# Fitting an antibody Fv to a helical phage protein

The binder covers a mostly helical face of its target, where acidic and basic side chains surround patches of aromatic and greasy ones. The target is a phage protein from Eubacteriales, and the sequence shown may be only one domain of it. The binder is an antibody Fv. Its heavy chain (H:) lies over one part of this face and its light chain (L:) over another. All structures and binding outcomes here were computed, not measured.

Target sequence: MNEFAKMIYEQWSKDNDDRNVYFQKGKELHEELQEILSYKLSEKVYMEFCESCLEVEENAFIDGFAYACKCISNGKIEFGGADHE

Starting binder sequence: VH: QVQLQQSGPGLVKPSQTLSLTCGISGDSITSGYILWNWLRQSPSRGLEWLGRTYYEDRWHNDYAVSMKSRITINPDTSRNQFSLQLNSVTPEDTAVYYCARINLKVSSSGDGRDAVWGRGTLVTVSS VL: QSVLTQPPSASGTPGQRVTISCSGSSSNIRIKGVNWYQQVPGKPPKLLIYYSIFRPSGVSDRFSGSKSGTSASLAISGLQSEDEADYYCEAWDFDLDESVFGGGTKLTVL

Computed backbone of the complex, before any changes:
């Protein structure tokens, strides 16, 4: 399951073209850091923040995908085109 | 609108010093969060970063390890330009040389990072 | 050899999705990620992606980036003939204390 979910995450991340929207709060943080830190330190802190966000994104995606698959196999959620009669 | 204008000789003899200048319009060379870079590109070696200069309370320089013994990048605030000097050139230094402005300033409501490159200067090192 | 490794070529047909990989190490891509540049013949490089995933203003949302460990990927969706160009990844290397580039990938639109 985790290896399959990771494959799906990797494909989803390649298909995702709205990344800038997802990280708008991070841009606000970076702007504030630039006002009070040196260039090298502000870049380091922001890059570590982005790395942490990507790690959280991957883990949350994998866990959510696995949970959704579990719910589908138990009949709790339906996916697909026509879900009416 | 920021623009970079490169100047310098296109032919340099082996063992001499390659010298190029990058003029800046639309921005100040002392602007915060701006990195002023020199790079080069050749068909056989691809893109190579040579070094940079930037102002933060004082002038800072970073140079590629392979270039440190031969390279100098100098800002000139009075002329709003920065220069590249590469000593003891050989035919392996033949390349298109670029200056580039890398803007690191971030705005939460506006544009992200950008990069502005000069048009390039072909420098041939030959007898 | 380049510090960052890219495939020398890639191809696709109009409308398809193409990806270009960039492999580095724990001293560069893992720490700071990558920038991606597009270079049309006869012109200087143009920044497409910074910090692995962000697009500068004015860059089409058909371009996207991702990063996993010591590798990064550029994706181009809805491939168009004007996307035919050379593509370079670039990262800061903390051991060398310098910027390093991949060897470039020539993208052909068939």
């Amino acid at each position: 399951m985790n290896e399959f979910a990771k494959m799906i995450y990797e494909q989803w991340s390649k298909d995702n073209d709205d990344r800038n929207v997802y990280f708008q709060k991070g841009k606000e943080l970076h702007e504030e850091l630039q006002e009070i830190l040196s260039y090298k330190l502000s870049e380091k802190v922001y890059m570590e923040f982005c790395e942490s966000c990507l790690e959280v994104e991957e883990n949350a995606f994998i866990d959510g995908f696995a949970y959704a698959c579990k719910c589908i196999s138990n009949g709790k959620i339906e996916f697909g085109g026509a879900d009416h009669e | 609108q920021v623009q970079l204008q490169q100047s310098g000789p296109g032919l340099v003899k082996p063992s001499q010093t390659l010298s190029l200048t990058c003029g800046i319009s639309g921005d100040s060379i002392t602007s915060g969060y701006i990195l002023w870079n020199w790079l080069r590109q050749s068909p056989s070696r691809g893109l190579e970063w040579l070094g940079r200069t930037y102002y933060e309370d004082r002038w800072h320089n970073d140079y590629a390890v392979s270039m440190k013994s031969r390279i100098t990048i100098n800002p000139d605030t009075s002329r709003n330009q920065f220069s590249l000097q590469l000593n003891s050139v050989t035919p392996e230094d033949t390349a298109v040389y670029y200056c580039a402005r890398i803007n690191l300033k971030v705005s939460s409501s506006g544009d992200g990072r950008d990069a502005v490159w000069g048009r390039g200067t072909l420098v041939t090192v030959s007898s | 050899q380049s510090v960052l490794t890219q495939p020398p070529s890639a191809s696709g047909t109009p409308g398809q999705r193409v990806t270009i990989s960039c492999s580095g190490s724990s001293s560069n891509i893992r720490i700071k990620g990558v920038n991606w540049y597009q270079q049309v013949p006869g012109k200087p490089p143009k920044l497409l992606i910074y910090y692995s995933i962000f697009r500068p203003s004015g860059v089409s949302d058909r371009f996207s980036g991702s990063k996993s460990g010591t590798s990064a990927s550029l994706a181009i969706s809805g491939l168009q003939s004007e996307d035919e160009a050379d593509y370079y990844c670039e990262a800061w290397d903390f051991d060398l204390d310098e910027s390093v580039f991949g060897g470039g990938t020539k993208l052909t639109v068939l």

Residues are numbered sequentially along each chain, not by an antibody scheme. In the starting model, the heavy chain centered on target Gln34 and Tyr39, flanked by Lys40 and Glu43. The light chain covered target Phe23, Tyr46 and Met47, with charged contacts around them. Each mutant below was built on the current lead, which at first was the starting binder.

## 1. H:Tyr33→Asn/H:Glu56→Tyr/L:Tyr51→Trp/L:Ile53→Gln

This mutant was predicted to be destabilizing for binding, so the starting binder remained the current lead. In the lead, H:Tyr33 in CDR-H1 packed on target Gln34 and Tyr39, while H:Glu56 in CDR-H2 sat against Ser38 and Tyr39. In CDR-L2, L:Tyr51 hydrogen-bonded to target Glu43 and L:Ile53 packed on Arg19 and Phe23. The mutant's pose was too uncertain to show replacement contacts. One possible factor is that polar Gln53 suited target Phe23 less well than greasy isoleucine.

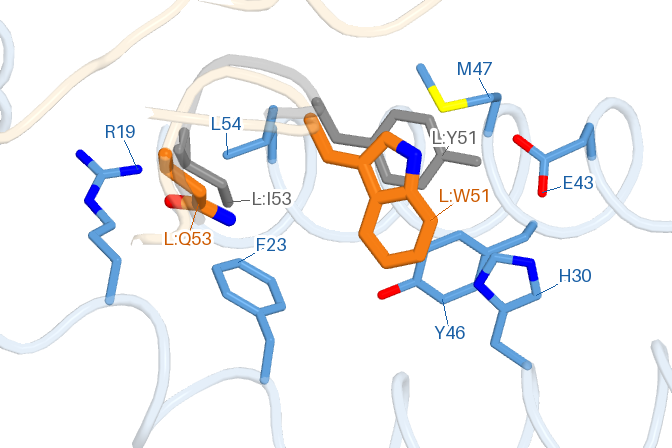
Close-up of L:Tyr51→Trp and L:Ile53→Gln near target Phe23, Glu43 and Met47, with the mutant laid onto the earlier pose; old side chains are gray, new ones orange and target residues blue. The close-ups each come from a single predicted structure, whose polar contacts are dashed; the description keeps to bonds found in a majority of the models.

## 2. H:Glu56→Arg/H:Arg113→Leu

The mutant's engagement with the target likely faded, and neither mutation was kept. H:Glu56 had packed on target Ser38 and Tyr39, and its side chain had hydrogen-bonded to the backbone of Tyr39. H:Arg113, in CDR-H3, had formed a salt bridge with target Glu43. No dependable model of the new contacts emerged. Uncharged Leu113 could not have kept that salt bridge, which may explain part of the loss.

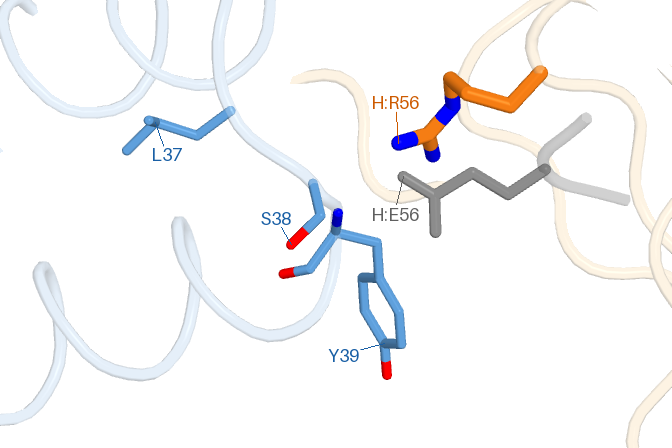
Close-up of H:Glu56→Arg beside target Leu37, Ser38 and Tyr39.

## 3. H:Glu56→Trp/H:Ser108→Arg

The complex was predicted to be weaker than with the current lead, which stayed unchanged. Position 56 again lost its glutamate, this time to a large aromatic residue. H:Ser108, in CDR-H3, had hydrogen-bonded to target Glu31 through its side chain and to Gln24 and Glu31 through its backbone, while packing on Glu28. The mutant's binding arrangement could not be modelled reliably. Arginine is much larger than serine, so crowding at 108 is a plausible cause.

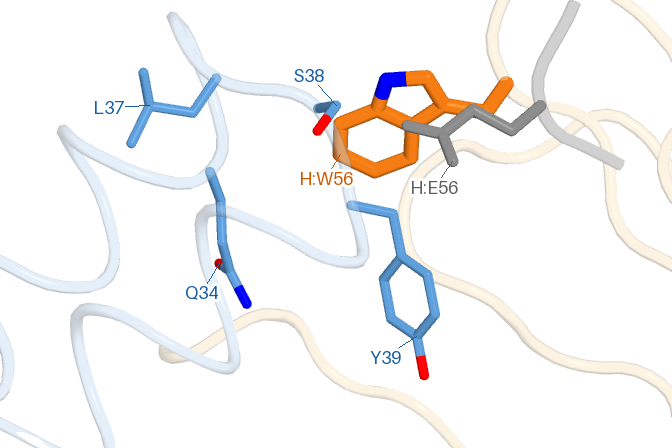
Close-up of H:Glu56→Trp beside target Gln34, Leu37, Ser38 and Tyr39.

## 4. H:Leu35→Val/H:Val106→Gly/H:Ser108→Ala/L:Tyr51→Glu

These mutations together were predicted to make the binder less potent at binding the target, and the lead was retained. H:Leu35 had packed on target Tyr39. H:Val106 had packed on Lys27, His30 and Gln34, with a backbone hydrogen bond to Gln34. H:Ser108 and L:Tyr51 had also held the contacts described above. The prediction did not settle on a usable pose. Glycine has no side chain with which to replace valine's packing, a likely contributor among four changes.

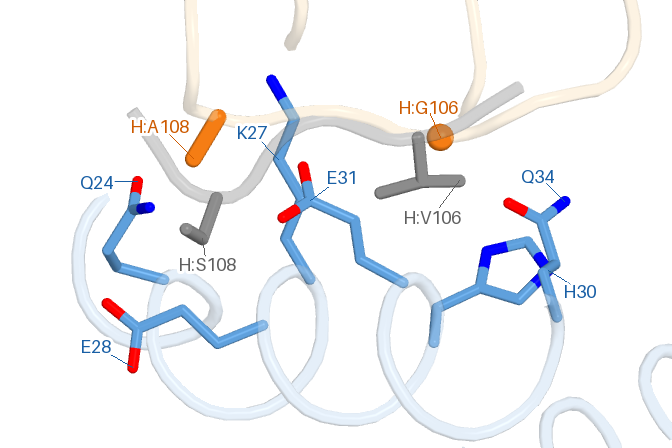
Close-up of H:Val106→Gly and H:Ser108→Ala near target Lys27, His30, Glu31 and Gln34.

## 5. H:Tyr54→Phe/L:Arg55→Ala

This mutant was computed to be destabilizing for binding, so both original residues stayed. H:Tyr54, in CDR-H2, had packed on target Tyr39. L:Arg55, in CDR-L2, had made only slight contact with target Asp17, Asp18 and Asn20. The new interface was left unresolved. Phenylalanine keeps tyrosine's aromatic ring, and the contacts do not explain which change did the harm.

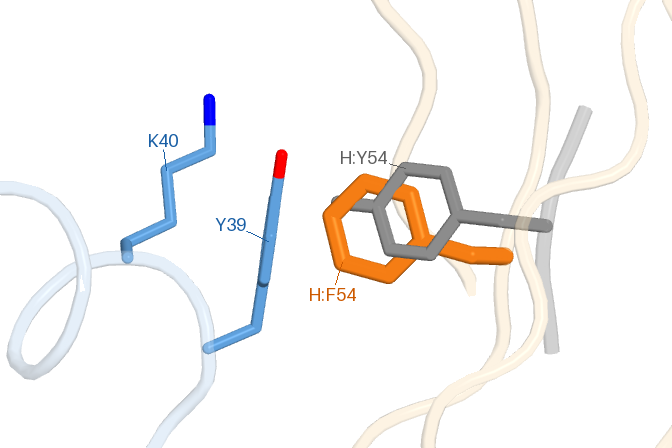
Close-up of H:Tyr54→Phe beside target Tyr39 and Lys40.

## 6. H:Tyr33→Thr/H:Leu35→Tyr

Engagement with the target likely faded here too, leaving the lead as it was. Both positions lie in CDR-H1. H:Tyr33 had packed on target Gln34 and Tyr39, and its side chain had hydrogen-bonded to the backbone of Gln34 and Leu37. H:Leu35 had packed on Tyr39. The model could not place the altered loop with confidence. Threonine has no aromatic ring to replace tyrosine's, which may have mattered.

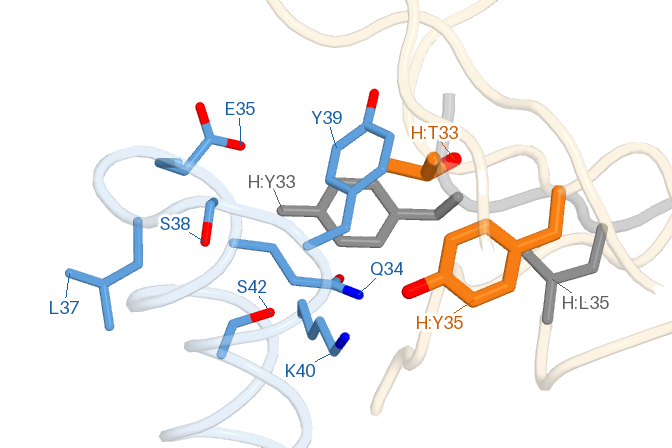
Close-up of H:Tyr33→Thr and H:Leu35→Tyr near target Gln34, Leu37 and Tyr39.

## 7. H:Lys105→Asn/H:Ser107→Thr/L:Arg30→Asn/L:Phe54→Trp

With these mutations, the complex was predicted to be weaker, and none was carried forward. H:Lys105, H:Ser107 and L:Arg30 had each made only marginal contact, with target Gln34, Glu31 and Glu51 respectively. L:Phe54 in CDR-L2 had been more deeply involved, packing on target Asn20, Phe23, Lys27 and Tyr46. No trustworthy new pose was available. Tryptophan is bulkier than phenylalanine and may have been harder to fit at position 54.

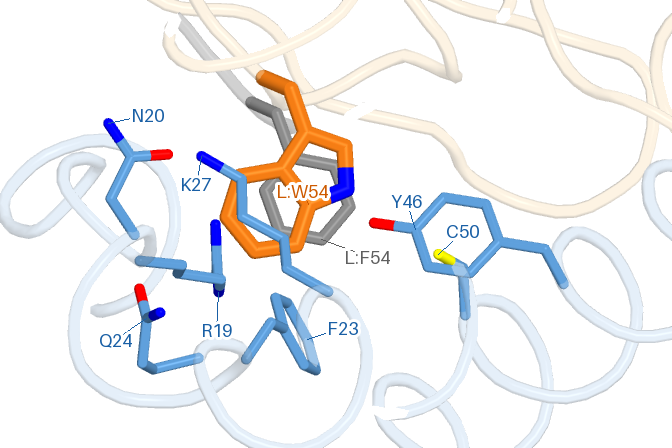
Close-up of L:Phe54→Trp near target Asn20, Phe23, Lys27 and Tyr46.

## 8. H:Gly110→Ser/L:Lys32→Arg/L:Ser52→Phe/L:Ile53→Phe

This mutant was predicted to be more potent at binding the target, and it became the current lead with all four mutations. L:Ser52 had made no steady contact, whereas Phe52 packed on target Met47, Cys50 and Leu54. Phe53 kept isoleucine's packing on Arg19 and Phe23, and Arg32 kept lysine's on Met47. H:Ser110 touched nothing steadily, as glycine had not. L:Tyr51 lost its packing on His30. The added nonpolar surface of Phe52 may have helped, but the mutations were not separated.

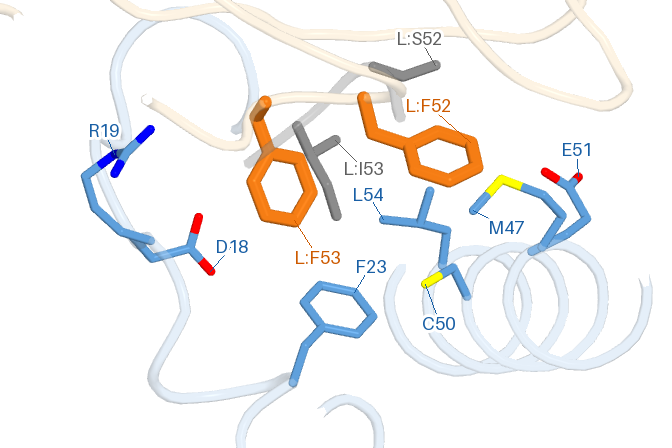
Close-up of L:Ser52→Phe and L:Ile53→Phe near target Phe23, Met47, Cys50 and Leu54.

## 9. H:Tyr54→Lys/H:Lys105→Pro

This pair was predicted to be strongly destabilizing for binding, and the lead from trial 8 stood. In that lead, H:Tyr54 packed on target Tyr39, and H:Lys105 formed a salt bridge with target Glu35. The mutant gave no clear picture of what replaced them. Proline carries no charge to pair with Glu35, so losing that attraction probably contributed.

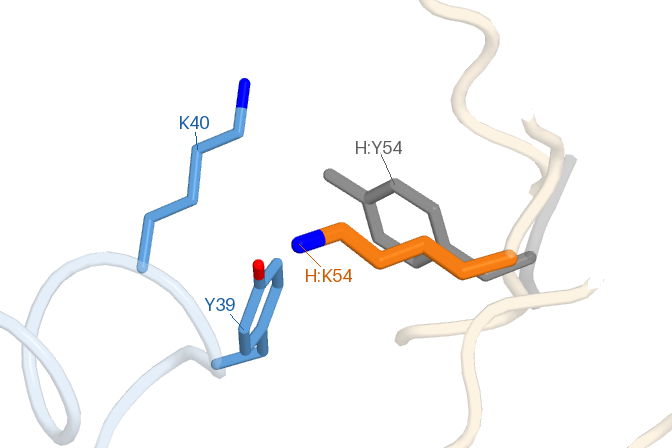
Close-up of H:Tyr54→Lys beside target Tyr39 and Lys40, with the mutant laid onto the earlier pose.

## 10. L:Arg32→Lys/L:Phe52→Ala

The mutant's engagement with the target likely remained steady, and the lead kept its arginine and phenylalanine. Lys32 packed on target Tyr46 instead of Met47, while Ala52 lost phenylalanine's contacts with Met47, Cys50 and Leu54. Elsewhere, L:Arg30 gained packing on Glu51 and L:Tyr51 on His30. H:Ser108 lost its contact with Glu28, its backbone bond to Gln24 and its side-chain bond to Glu31. Gains elsewhere may have offset alanine's smaller nonpolar surface.

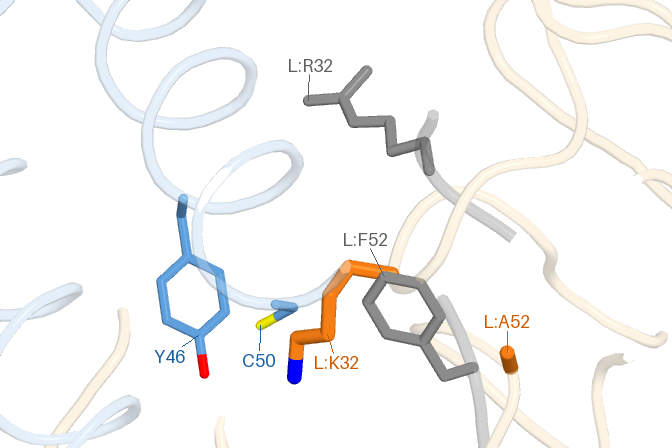
Close-up of L:Arg32→Lys and L:Phe52→Ala near target Tyr46 and Cys50, with the old binder laid onto the new pose.

## 11. H:Tyr33→Arg/H:Ser108→Arg/L:Phe53→Leu/L:Phe54→Val

The complex was predicted to be weaker, so the lead did not change. H:Tyr33 had packed on target Gln34 and hydrogen-bonded to its backbone, and H:Ser108 had its bonds to Gln24 and Glu31. L:Phe53 had packed on Arg19 and Phe23, and L:Phe54 on Asn20 and Phe23. The new contacts could not be read from the model. Arg33, like asparagine and threonine before it, lacked tyrosine's aromatic ring, though four changes were mixed here.

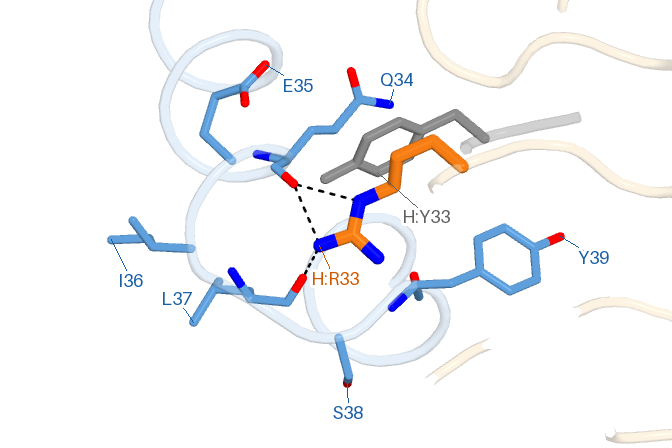
Close-up of H:Tyr33→Arg near target Gln34, Leu37, Ser38 and Tyr39.

## 12. H:Tyr54→Arg/H:Lys105→Ser/H:Ser110→Gln/L:Tyr51→Lys

This mutant was predicted to be far less potent at binding the target, and the lead was kept. It removed H:Tyr54 from target Tyr39 and H:Lys105 from its salt bridge with Glu35. It also replaced L:Tyr51, which had hydrogen-bonded to Glu43 and packed on Met47. H:Ser110 had no steady contact to lose. The resulting pose was unclear. Lys51 has no aromatic ring to lay against the target's greasy patch, one possible cause among several.

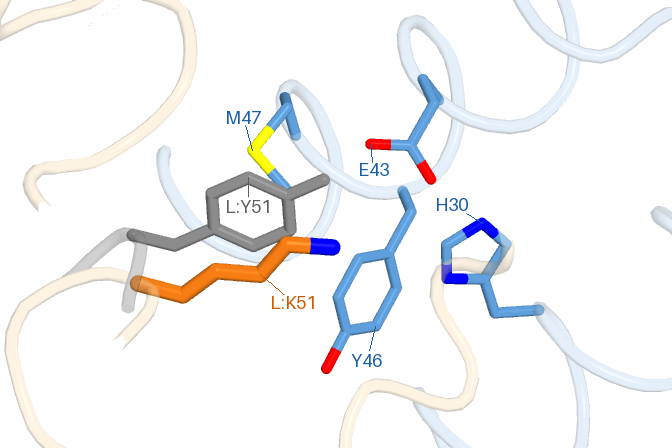
Close-up of L:Tyr51→Lys near target His30, Glu43, Tyr46 and Met47, with the mutant laid onto the earlier pose.

## 13. H:Leu104→His/L:Trp92→Phe

This mutant was predicted to be stabilizing for binding and became the current lead, carrying both mutations forward. In CDR-H3, His104 kept leucine's packing on target Tyr39 and its backbone hydrogen bond to Gln34, then added a side-chain hydrogen bond to Gln34. L:Phe92, in CDR-L3, had no steady contact, as with tryptophan. L:Arg32 gained a salt bridge with Glu51. In exchange, H:Tyr33 lost its bond to Gln34, H:Glu56 its packing on Tyr39, and L:Phe52 its packing on Cys50. Histidine's polar side chain may have suited Gln34 better than leucine's.

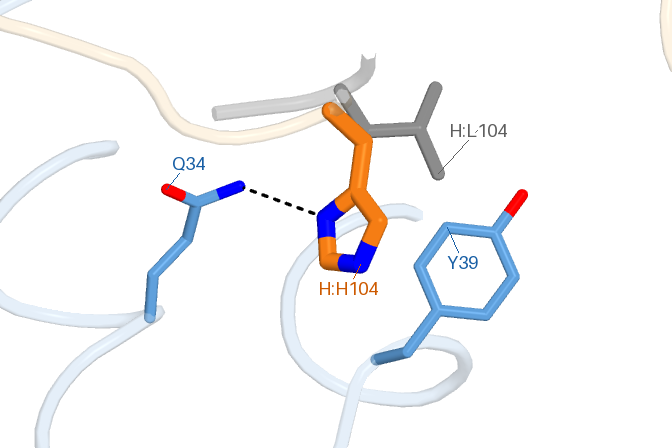
Close-up of H:Leu104→His beside target Gln34 and Tyr39.

## 14. L:Ile29→Asp/L:Phe54→Val

Engagement with the target likely intensified, and both mutations joined the current lead. Asp29, in CDR-L1, touched the target no more steadily than isoleucine had. Val54 kept the packing on target Phe23 but lost that on Asn20. Nearby, L:Arg17 gained packing on Asp15, L:Phe52 on Glu51 and L:Phe53 on Cys50. On the heavy chain, H:Val106 and H:Ser110 each lost a contact with Lys27. Valine's smaller size may have let its neighbors settle closer.

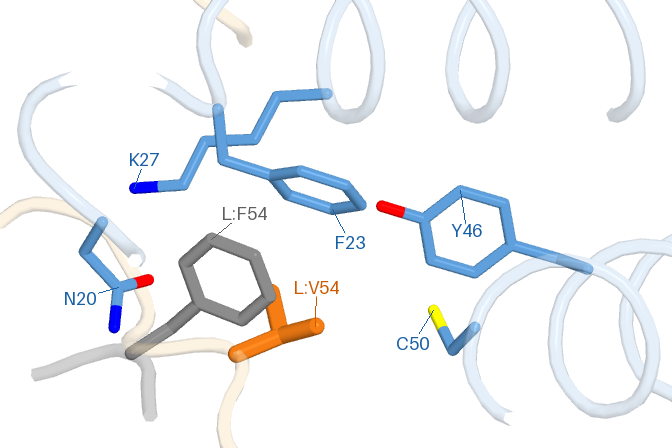
Close-up of L:Phe54→Val near target Asn20, Phe23, Tyr46 and Cys50.

## 15. H:Arg52→Met/H:Val106→Gln/L:Arg30→Tyr/L:Arg55→Tyr

The complex was predicted to be weaker than with the current lead, so these mutations were dropped. Met52 brushed target Tyr39 as lightly as arginine had. Gln106 gained a hydrogen bond to His30 and packing on Lys27, but lost packing on Gln34. Tyr30 made no steady contact. Tyr55 kept its packing on Asn20 but lost backbone bonds to Asn20 and Lys27. L:Lys67 gained a salt bridge with Glu51 while L:Arg32 lost its own. The lost backbone bonds may have outweighed the new polar contacts.

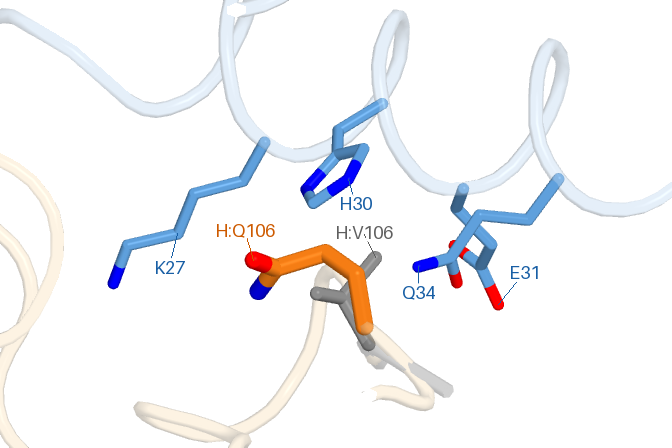
Close-up of H:Val106→Gln near target Lys27, His30, Glu31 and Gln34.

## 16. L:Arg32→Lys/L:Val54→Phe

This mutant was predicted to be less potent at binding the target, and the lead kept Arg32 and Val54. Lys32 preserved arginine's salt bridge with target Glu51 and its packing there and on Met47. Phe54 even added packing on Lys27, Tyr46 and Cys50. Yet L:Tyr51 lost contact with Cys50, L:Arg55 with Asn20 and H:Val106 with Glu31. The larger phenylalanine may have disturbed its neighbors, so more contact at one position need not mean a better interface.

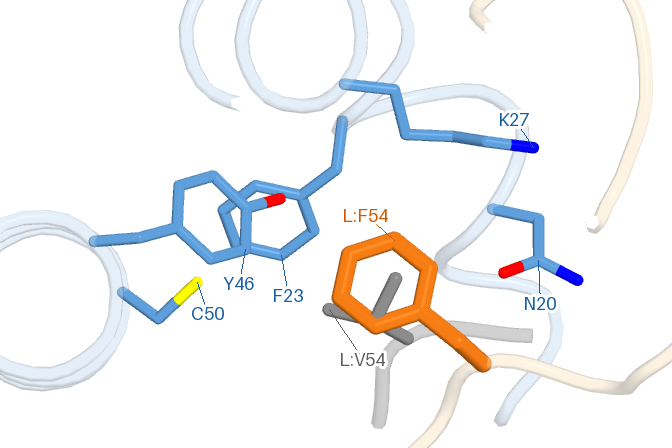
Close-up of L:Val54→Phe near target Phe23, Lys27, Tyr46 and Cys50.

## 17. H:Asn103→His/H:Ser108→Ala

This mutant was predicted to be stabilizing for binding, and both mutations entered the current lead. Neither changed its own contacts: position 103 still had no steady one, and Ala108 grazed target Glu31 as serine had in this lead. Elsewhere, H:Asp111 gained packing on Lys27 and L:Tyr50 a hydrogen bond to Tyr46, while H:Arg52 came near the like-charged Lys40. The approach of acidic Asp111 to basic Lys27 may have helped, but why these mutations produced it is unclear.

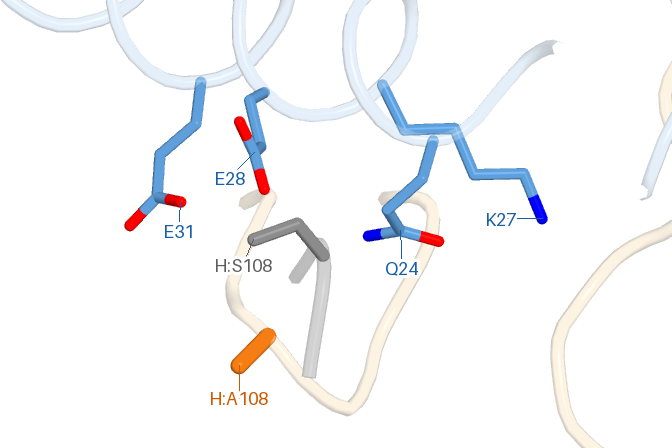
Close-up of H:Ser108→Ala near target Gln24, Lys27, Glu28 and Glu31.

## 18. H:Lys105→Leu/L:Gly33→Glu/L:Tyr51→Phe/L:Phe94→Tyr

Engagement with the target likely faded sharply, and the lead was left untouched. The binder shifted on the target. Leu105 gained packing on target Glu43 and Tyr46, and Tyr94 added Glu43 to its contact with Met47. Phe51 kept its greasy packing but lost tyrosine's hydrogen bond to Glu43. Glu33 lost glycine's backbone bond to Glu51 and came close to Glu43. Repulsion between those two acidic side chains is a plausible part of the cost.

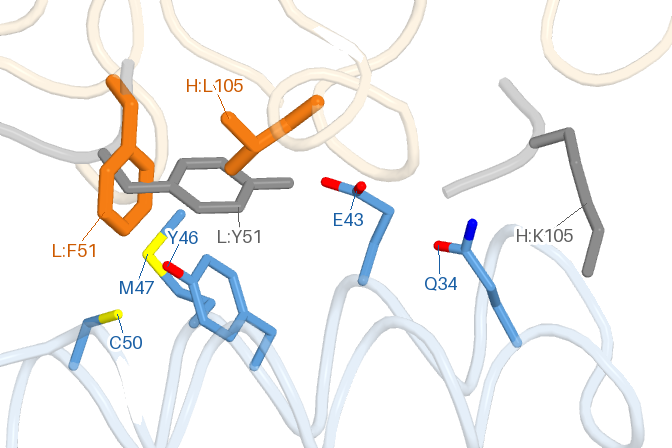
Close-up of H:Lys105→Leu and L:Tyr51→Phe near target Gln34, Glu43, Tyr46 and Met47.

## The final design

The best design was the mutant from trial 17, predicted to bind far better than the starting binder. It carried His103, His104, Ala108 and Ser110 on the heavy chain, and Asp29, Arg32, Phe52, Phe53, Val54 and Phe92 on the light chain.

Final binder sequence: VH: QVQLQQSGPGLVKPSQTLSLTCGISGDSITSGYILWNWLRQSPSRGLEWLGRTYYEDRWHNDYAVSMKSRITINPDTSRNQFSLQLNSVTPEDTAVYYCARIHHKVSASSDGRDAVWGRGTLVTVSS VL: QSVLTQPPSASGTPGQRVTISCSGSSSNDRIRGVNWYQQVPGKPPKLLIYYFFVRPSGVSDRFSGSKSGTSASLAISGLQSEDEADYYCEAFDFDLDESVFGGGTKLTVL

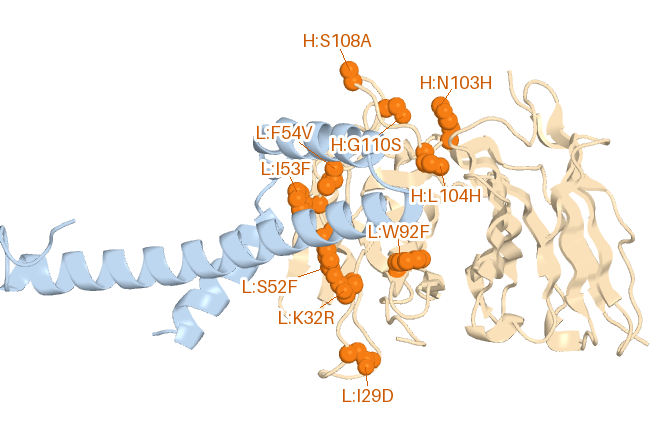
The whole final complex, with the target pale blue, the binder pale orange and the side chains that differ from the start shown as orange spheres.

## What this target wants from a binder

Around target Gln34 and Tyr39, the predictions favored keeping H:Leu35, H:Tyr54, H:Glu56 and H:Val106, with histidine at H:104. Every replacement tried at the first four accompanied a loss, though always alongside other mutations. H:Tyr33 followed the same pattern, even though its own contacts had gone from the final model.

Charge needed matching. Basic H:Arg113 and L:Arg32 faced acidic target Glu43 and Glu51, while acidic H:Asp62 and H:Asp111 faced Lys40 and Lys27. Lysine also made the Glu51 salt bridge at L:32. H:Lys105 was best left alone: uncharged replacements always accompanied losses, some of them large. An acidic residue at L:33 looked risky near Glu43.

On the light chain, L:Tyr51 combined aromatic packing with a hydrogen bond to Glu43, and no substitute fared well. Phenylalanine at L:53 suited the patch around Phe23, whereas L:52 tolerated alanine in one mixed test. At L:54, compact valine was favored in the later leads, although it had also appeared in one losing combination. At H:108, arginine accompanied losses twice, while alanine gave mixed results.

The predictions therefore favor aromatic and greasy side chains over the nonpolar patches, opposite charges beside the target's acids and bases, and restraint with bulk. Since most mutations were tested together, each preference is a lead to test singly, not a settled rule.